Scientist: What surface of the target, guanylate kinase, does the binder cover?

Colleague: A largely hydrophobic patch made of a helix, neighbouring strands and loops, with charged residues around the rim. Two of the binder's helices lie across it. Every structure and effect we discuss is computed rather than measured.

Scientist: The target sequence is: MAHIFVLIGASGVGKTTIAKQVVLNSEYLVMPVGVTTRRPRVDEKQYIDYRFISQSQFKGWKHTGLFIETTKVRDEYYGYLKEDINNPMEHGYDILLILTHQGLAPLKKLYEDQVTSIFIAPPSEAELIQRRIKRREDIPFNLDPDLFGKNHSYSFTIVNNHLPTACRQVGLIREFVKRGKKANYD

The starting binder is: MTDEEYERYIRRAESLGDEELLEYIDRVAEMLDRAIRAGASDEDLERYWEVVQRLNQRYLRRRSRRRRRR

Co-folded model of the target and the binder:
């Protein structure tokens, strides 16, 4: 049965890098291209990093029910199209997504037990700040109070101290879940 | 893995500092990956995986308590 794995965590913790590497090293696992209303960064490409659309288009697509979930981050919208998830799953692929916590509930409503959430934590607050500075992100230093994932329940947790190890752990979670094992570790 | 070995992994983590615990998590995750490649039984893999998850959770709980005090 096809399965959906969801990476959740603070900006700069390494979710995108982990997801790309895990997909690259895995068979029958895809990361759909998300849809966003923010402008592309200088190094981002249409239909590769995101499907970049206007806010007017996004609202129209949302009104007609084309998204599985949508989230607002600051003043921009993010979402995944139903067809971009359902089509690969119908062809035997597992899905790897990046969501905020708010996006998890709508996804679970549609897919129920096919959804596995993985919280990615930084090794420390100081390390996260340094990673954000290197990425030139505009980060408010009123830091996320749930940096280490305490306020919500997730299926699995990983500390991203070392990228290859974090990627290995995501792959191992997929192996575990695909063997029909349930995990709800508090 | 035996129950005695499992408890040994968990007990050892109690004596490690933060950096040492992170390195320990990496080593146990590598052992699990090697066991999968070697065709280990589902029962053995489940035990190794349980260790990895509990070590991650222990580290994050430790960090959360320290952050709260600030």
């Amino acid at each position: 049965m096809a399965h959906i794995f969801v990476l959740i965590g603070a900006s700069g913790v390494g979710k995108t890098t982990i997801a790309k590497q895990v997909v690259l090293n895995s068979e029958y696992l895809v990361m759909p291209v998300g849809v966003t209303t923010r402008r592309p960064r200088v190094d981002e490409k249409q239909y590769i990093d995101y499907r970049f659309i206007s806010q007017s288009q996004f609202k129209g697509w949302k009104h007609t029910g084309l998204f599985i979930e949508t989230t607002k981050v600051r003043d921009e919208y993010y979402g995944y199209l139903k067809e971009d998830i359902n089509n690969p799953m119908e062809h035997g692929y597992d899905i790897l997504l990046i969501l905020t916590h708010q996006g998890l509930a709508p996804l679970k409503k549609l897919y129920e037990d096919q959804v596995t959430s993985i919280f990615i934590a930084p090794p420390s607050e100081a390390e996260l700040i340094q990673r954000r500075i290197k990425r030139r992100e505009d980060i408010p230093f009123n830091l996320d109070p749930d940096l280490f994932g305490k306020n919500h329940s997730y299926s699995f947790t990983i500390v991203n101290n070392h990228l290859p190890t974090a990627c290995r752990q995501v792959g191992l979670i997929r192996e575990f879940v695909k063997r029909g094992k349930k995990a709800n570790y508090d | 893995m035996t129950d005695e070995e499992y408890e040994r992994y968990i007990r050892r983590a109690e004596s490690l500092g933060d950096e040492e615990l992170l390195e320990y998590i990496d080593r146990v995750a590598e052992m699990l990956d090697r066991a999968i490649r070697a065709g280990a039984s589902d029962e053995d893999l489940e035990r190794y995986w349980e260790v990895v998850q509990r070590l991650n959770q222990r580290y994050l709980r430790r960090r959360s308590r320290r952050r709260r005090r600030r």

Colleague: The binder has 70 residues, so any higher number belongs to the target. Each candidate is built from and compared with the best design so far, the reference.

Scientist: So if I introduce Leu32Ile, Asp33Leu and Leu60Met, does predicted binding go down?

Colleague: Yes, it drops sharply. In the reference, Leu32 touches the target's Leu172, Asp33 forms a salt bridge with Arg168, and Leu60 rests against Ala121, Phe148, Thr157 and Val159. Leucine cannot keep that bridge, but the candidate has no reliable modelled placement, so no single swap can be blamed.

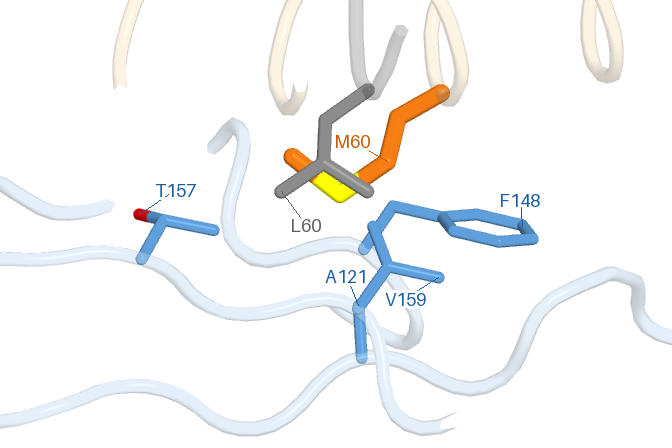
Leu60Met near Ala121, Phe148, Thr157 and Val159, with the old side chain gray, the new one orange and target residues blue. Only one of the repeated predictions is pictured each time, with dashes for its possible hydrogen bonds; the text counts only contacts that most of the models share.

Scientist: True or false: Ser64Arg would boost predicted affinity.

Colleague: True, it goes up. Serine only grazes a target loop, whereas arginine lies against Phe148 and Lys150 and hydrogen-bonds to the backbone of Phe148 and Gly149. Its reach and hydrogen-bond donors probably outweigh having a positive lysine nearby. This becomes the reference.

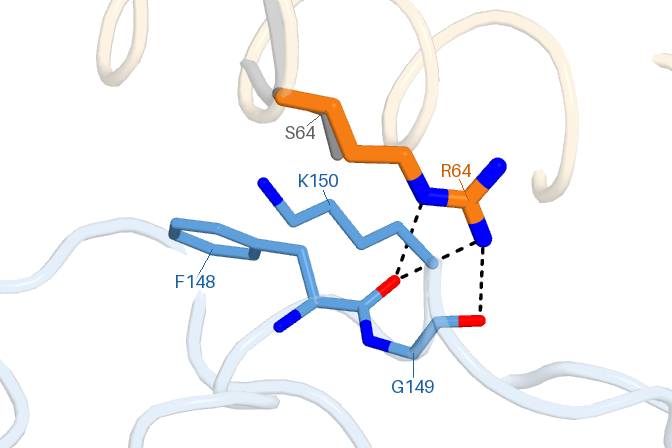
Ser64Arg beside the target's Phe148, Gly149 and Lys150.

Scientist: Consider Ile36Phe with Trp49Met. Does that raise, lower or preserve modelled binding?

Colleague: Raises it greatly. Phe36 keeps isoleucine's contacts with the target's Leu172 and Glu175 and extends to Arg179. Met49 keeps tryptophan's contacts with Leu172, Ile173 and Phe176 and adds Phe156, perhaps because a flexible chain fits this hydrophobic cluster better. Elsewhere, the binder's Glu30 gains a salt bridge to Arg168, and Gln57 a hydrogen bond to Thr157. Both swaps carry forward, with their separate contributions unknown.

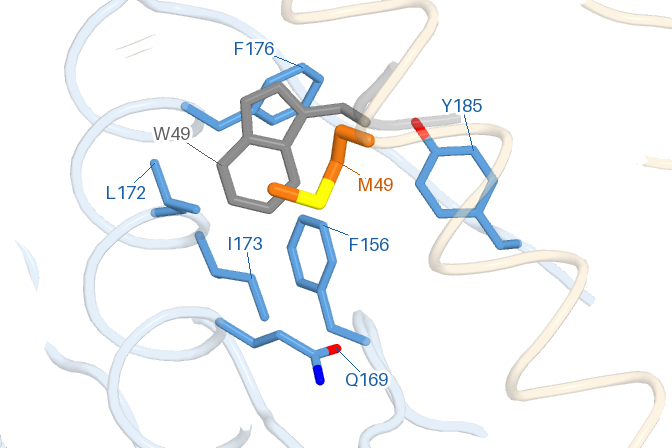
Trp49Met among the target's Phe156, Leu172, Ile173 and Phe176.

Scientist: Is predicted binding preserved in the Leu22Met, Arg67His variant?

Colleague: No, it's reduced. Met22 touches the same target residues as leucine: Pro123, Val159 and Asn161. Arg67 spans Leu147 and Phe148, while the shorter histidine reaches only Phe148. That may be the cost, though the swaps aren't separated.

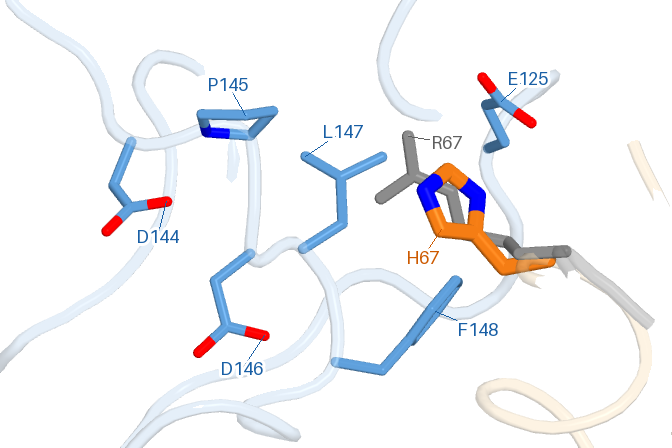
Arg67His near the target's Glu125, Leu147 and Phe148.

Scientist: If I introduce Leu22Ser, Asp42Gln and Gln53Trp, does computed binding fall?

Colleague: Yes, steeply. Little Ser22 loses the target's Pro123 and Val159, and neutral Gln42 gives up the salt bridge to Arg179. Trp53 still touches Phe156 and Tyr185 but lacks glutamine's hydrogen bond to the Thr157 backbone. The binder's Leu60, Arg63 and Arg64 also shed contacts, so the damage may be spread widely.

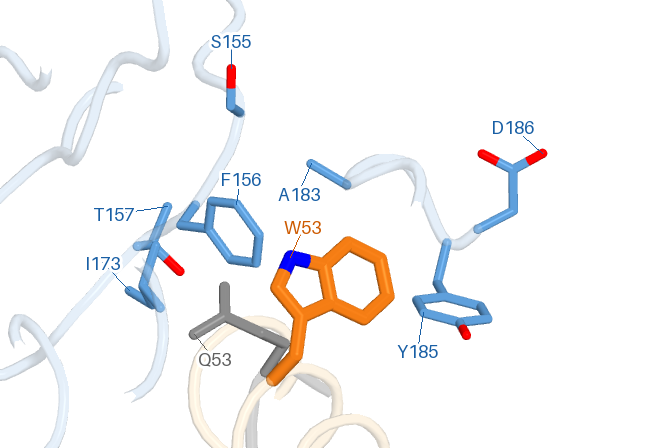
Gln53Trp beside the target's Phe156, Thr157 and Tyr185.

Scientist: True or false: Leu22Met, Met49Phe and Arg63His would boost expected affinity.

Colleague: False; it goes down a long way. Met22 loses the target's Val159 here, Phe49 trades Leu172 for Tyr185, and His63 keeps Phe148 but loses Ser124. The bridge from the binder's Glu30 to Arg168 also goes. A rigid ring at 49 might shift the helix, but that is only an inference.

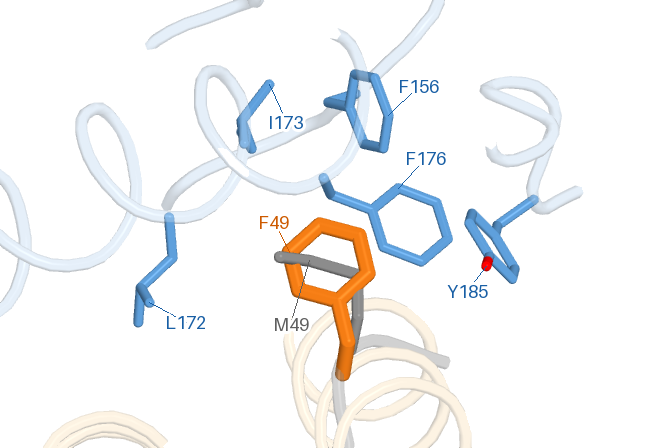
Met49Phe among the target's Phe156, Leu172, Phe176 and Tyr185.

Scientist: Consider Glu23Asp. What does it do to predicted binding?

Colleague: Preserves it. Glutamate has no lasting target contact, and aspartate, with the same charge, merely brushes Asn161. The reference stays.

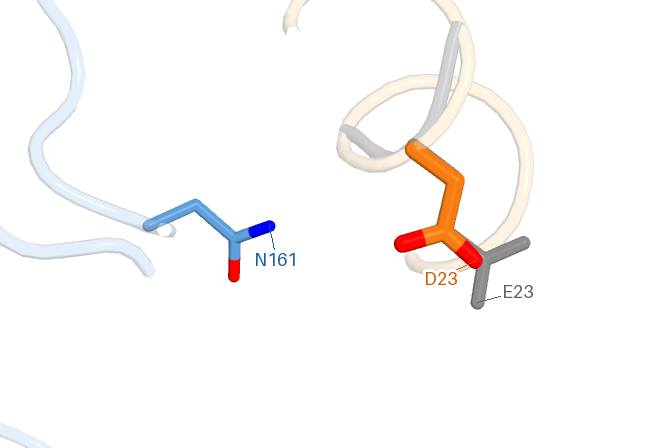
Glu23Asp near the target's Asn161.

Scientist: Is modelled binding preserved with Asp26Asn, Phe36Asp and Gln53Tyr?

Colleague: No, it's greatly reduced. Asn26 keeps aspartate's contacts with the target's Asn161 and Thr165. Asp36 still touches Leu172 and forms a salt bridge with Arg179, but replaces a broad hydrophobic ring with a negative charge beside Glu175. Tyr53, like tryptophan earlier, loses the bond to the Thr157 backbone. Either of those two could be costly.

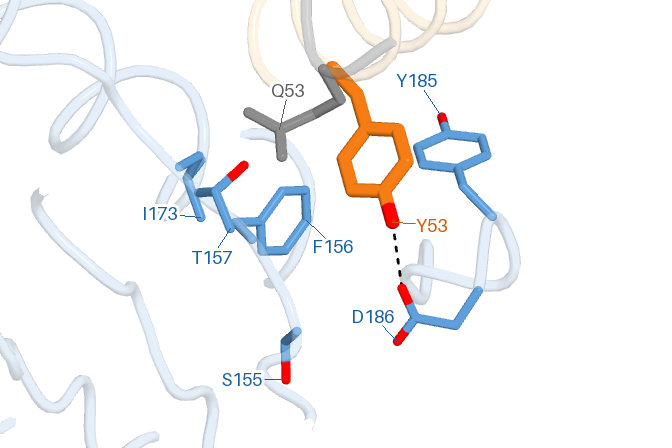
Gln53Tyr beside the target's Phe156, Thr157 and Tyr185.

Scientist: So if I introduce Met49Trp and Gln57Lys, does predicted binding go down?

Colleague: Yes, by a lot. Trp49 touches the target's Gln169 but loses Leu172. Lys57 keeps glutamine's hydrogen bond to the Tyr185 backbone but loses the one to Thr157. This fits a preference for methionine over rings at 49, although lysine could also be responsible.

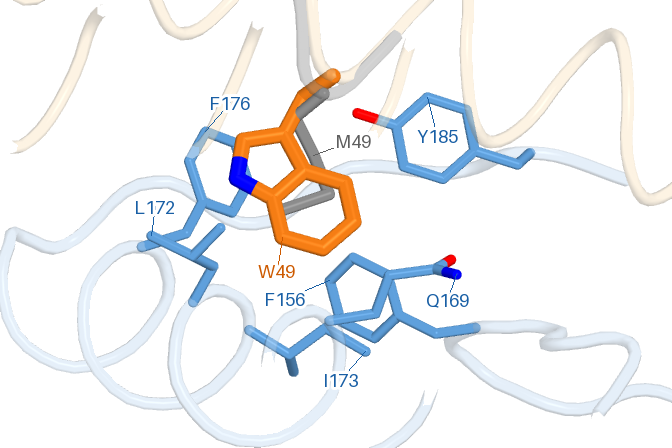
Met49Trp among the target's Phe156, Gln169, Leu172 and Phe176.

Scientist: True or false: Asp26Tyr with Gln57Glu would boost computed affinity.

Colleague: False; it goes down. Tyr26 lies against the target's His162 and Thr165 but gives up the hydrogen bond to Asn161. Glu57, lacking glutamine's amide donor, loses the bonds to both Thr157 and Tyr185. Those missing polar links plausibly explain the decline.

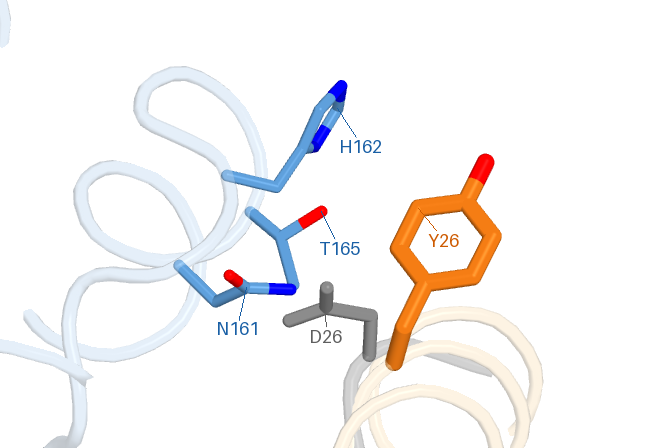
Asp26Tyr near the target's Asn161, His162 and Thr165.

Scientist: Consider Glu30Trp. Does it raise, lower or preserve expected binding?

Colleague: Preserves it. Both side chains touch and hydrogen-bond to the target's Thr165. The salt bridge to Arg168 gives way to a ring lying against that arginine, apparently an even trade. We keep glutamate.

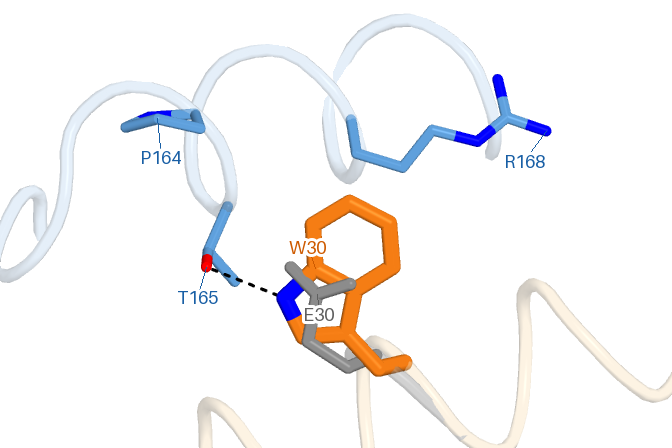
Glu30Trp beside the target's Thr165 and Arg168.

Scientist: Is predicted binding preserved in the Asp26Phe, Leu60Val variant?

Colleague: Yes, essentially. Phe26 exchanges the target's Asn161 and Thr165 for His162, and the smaller Val60 keeps Phe148 and Thr157 but loses Ala121 and Val159. Contacts gained elsewhere may compensate. The reference is unchanged, and the bond from 26 to Asn161 looks dispensable, which points suspicion at Gln57Glu in the earlier pair.

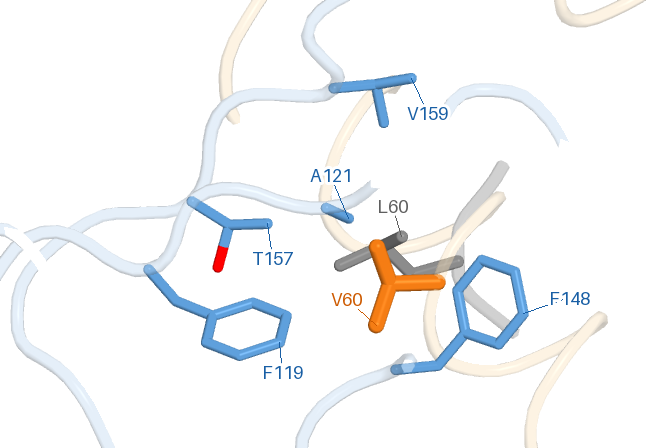
Leu60Val near the target's Ala121, Phe148, Thr157 and Val159.

Scientist: If I introduce Asp26Met, Glu50Gly and Leu60Ile, does modelled binding drop?

Colleague: No, it holds steady. Met26 trades the bond to the target's Asn161 for contact with His162, Gly50 all but lets go of Tyr185, and Ile60 keeps all of leucine's partners. These positions seem forgiving, but none of the swaps is adopted.

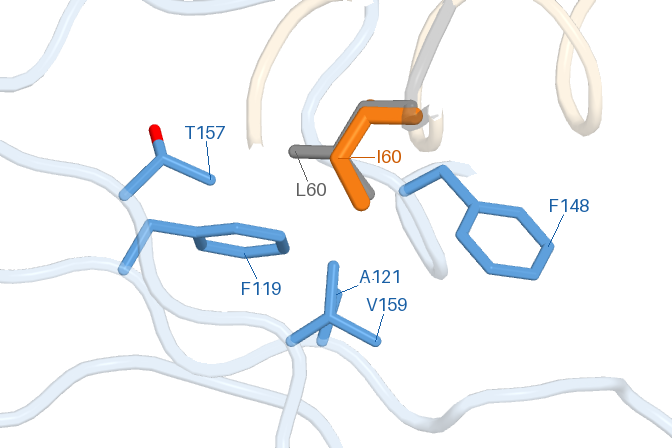
Leu60Ile near the target's Ala121, Phe148, Thr157 and Val159.

Scientist: True or false: Glu19Arg, Asn56Gln and Arg63Met would boost predicted affinity.

Colleague: True, it goes up. Glu19 has no steady partner, while Arg19 hydrogen-bonds to the target's Asn161. Gln56 retains asparagine's bonds to Gln169 and the backbone of Thr157 and Val159. Met63 loses Ser124 but keeps a hydrophobic chain against Phe148, and the binder's Arg67 gains a salt bridge to Glu125. No swap can take sole credit, and all three join the reference.

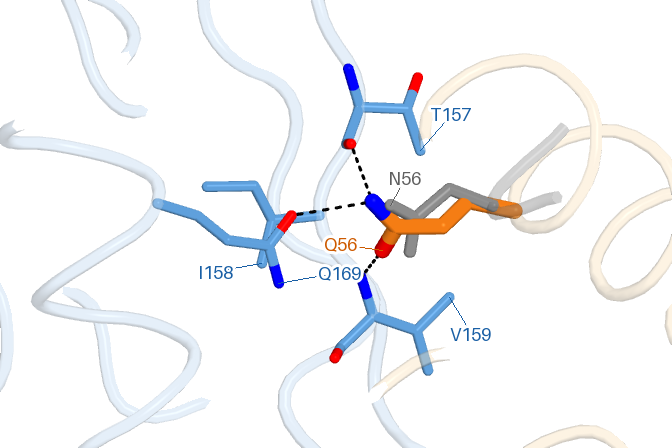
Asn56Gln beside the target's Thr157, Ile158, Val159 and Gln169.

Scientist: Consider Tyr59Phe with Leu60Val. What happens to computed binding?

Colleague: It's preserved. Phe59 still touches the target's Pro123 and Val159, though without a hydroxyl it cannot bond to the Pro123 backbone. Val60 keeps Phe148 but loses Thr157 and Val159. The contacts don't readily explain why these losses cost so little. The reference stays.

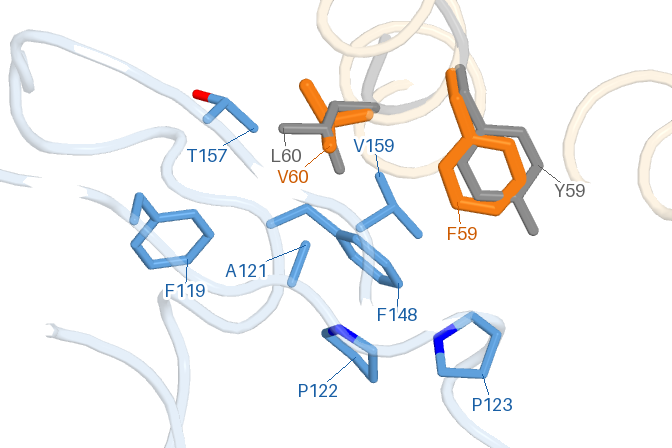
Tyr59Phe and Leu60Val near the target's Pro123, Phe148, Thr157 and Val159.

Scientist: Which design comes out best overall?

Colleague: The one carrying Glu19Arg, Ile36Phe, Trp49Met, Asn56Gln, Arg63Met and Ser64Arg. It is predicted to bind far better than the start, with a confidently modelled interface. Its sequence is: MTDEEYERYIRRAESLGDRELLEYIDRVAEMLDRAFRAGASDEDLERYMEVVQRLQQRYLRRMRRRRRRR

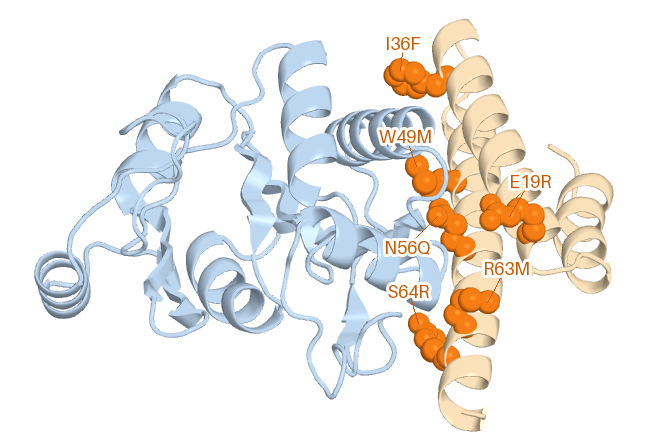
The final complex, with the target pale blue, the binder pale orange and side chains that differ from the start as orange spheres.

Scientist: So what does this target want from a binder?

Colleague: The predictions favor hydrophobic cover on the target's helix: Phe36 over Leu172, and flexible Met49 among Phe156, Ile173 and Phe176. Along the strand at Thr157, they favor hydrogen-bonding amides at binder positions 53, 56 and 57. Around the target's Phe148, they favor an aliphatic residue at 60 and long side chains at 63, 64 and 67, with Arg64 the only gain from a lone swap. At the rim, the best design keeps Leu22 on Pro123 and Val159, and pairs Arg19 with Asn161, Asp42 with Arg179 and Arg67 with Glu125. Binder positions 23, 26, 30, 50 and 59 appear to allow some change.

The predictions discourage rings at 49 or 53, an acid at 36, a charge at 57, histidine at 63 or 67, and replacing Leu22, though each of those warnings comes from swaps made in combination.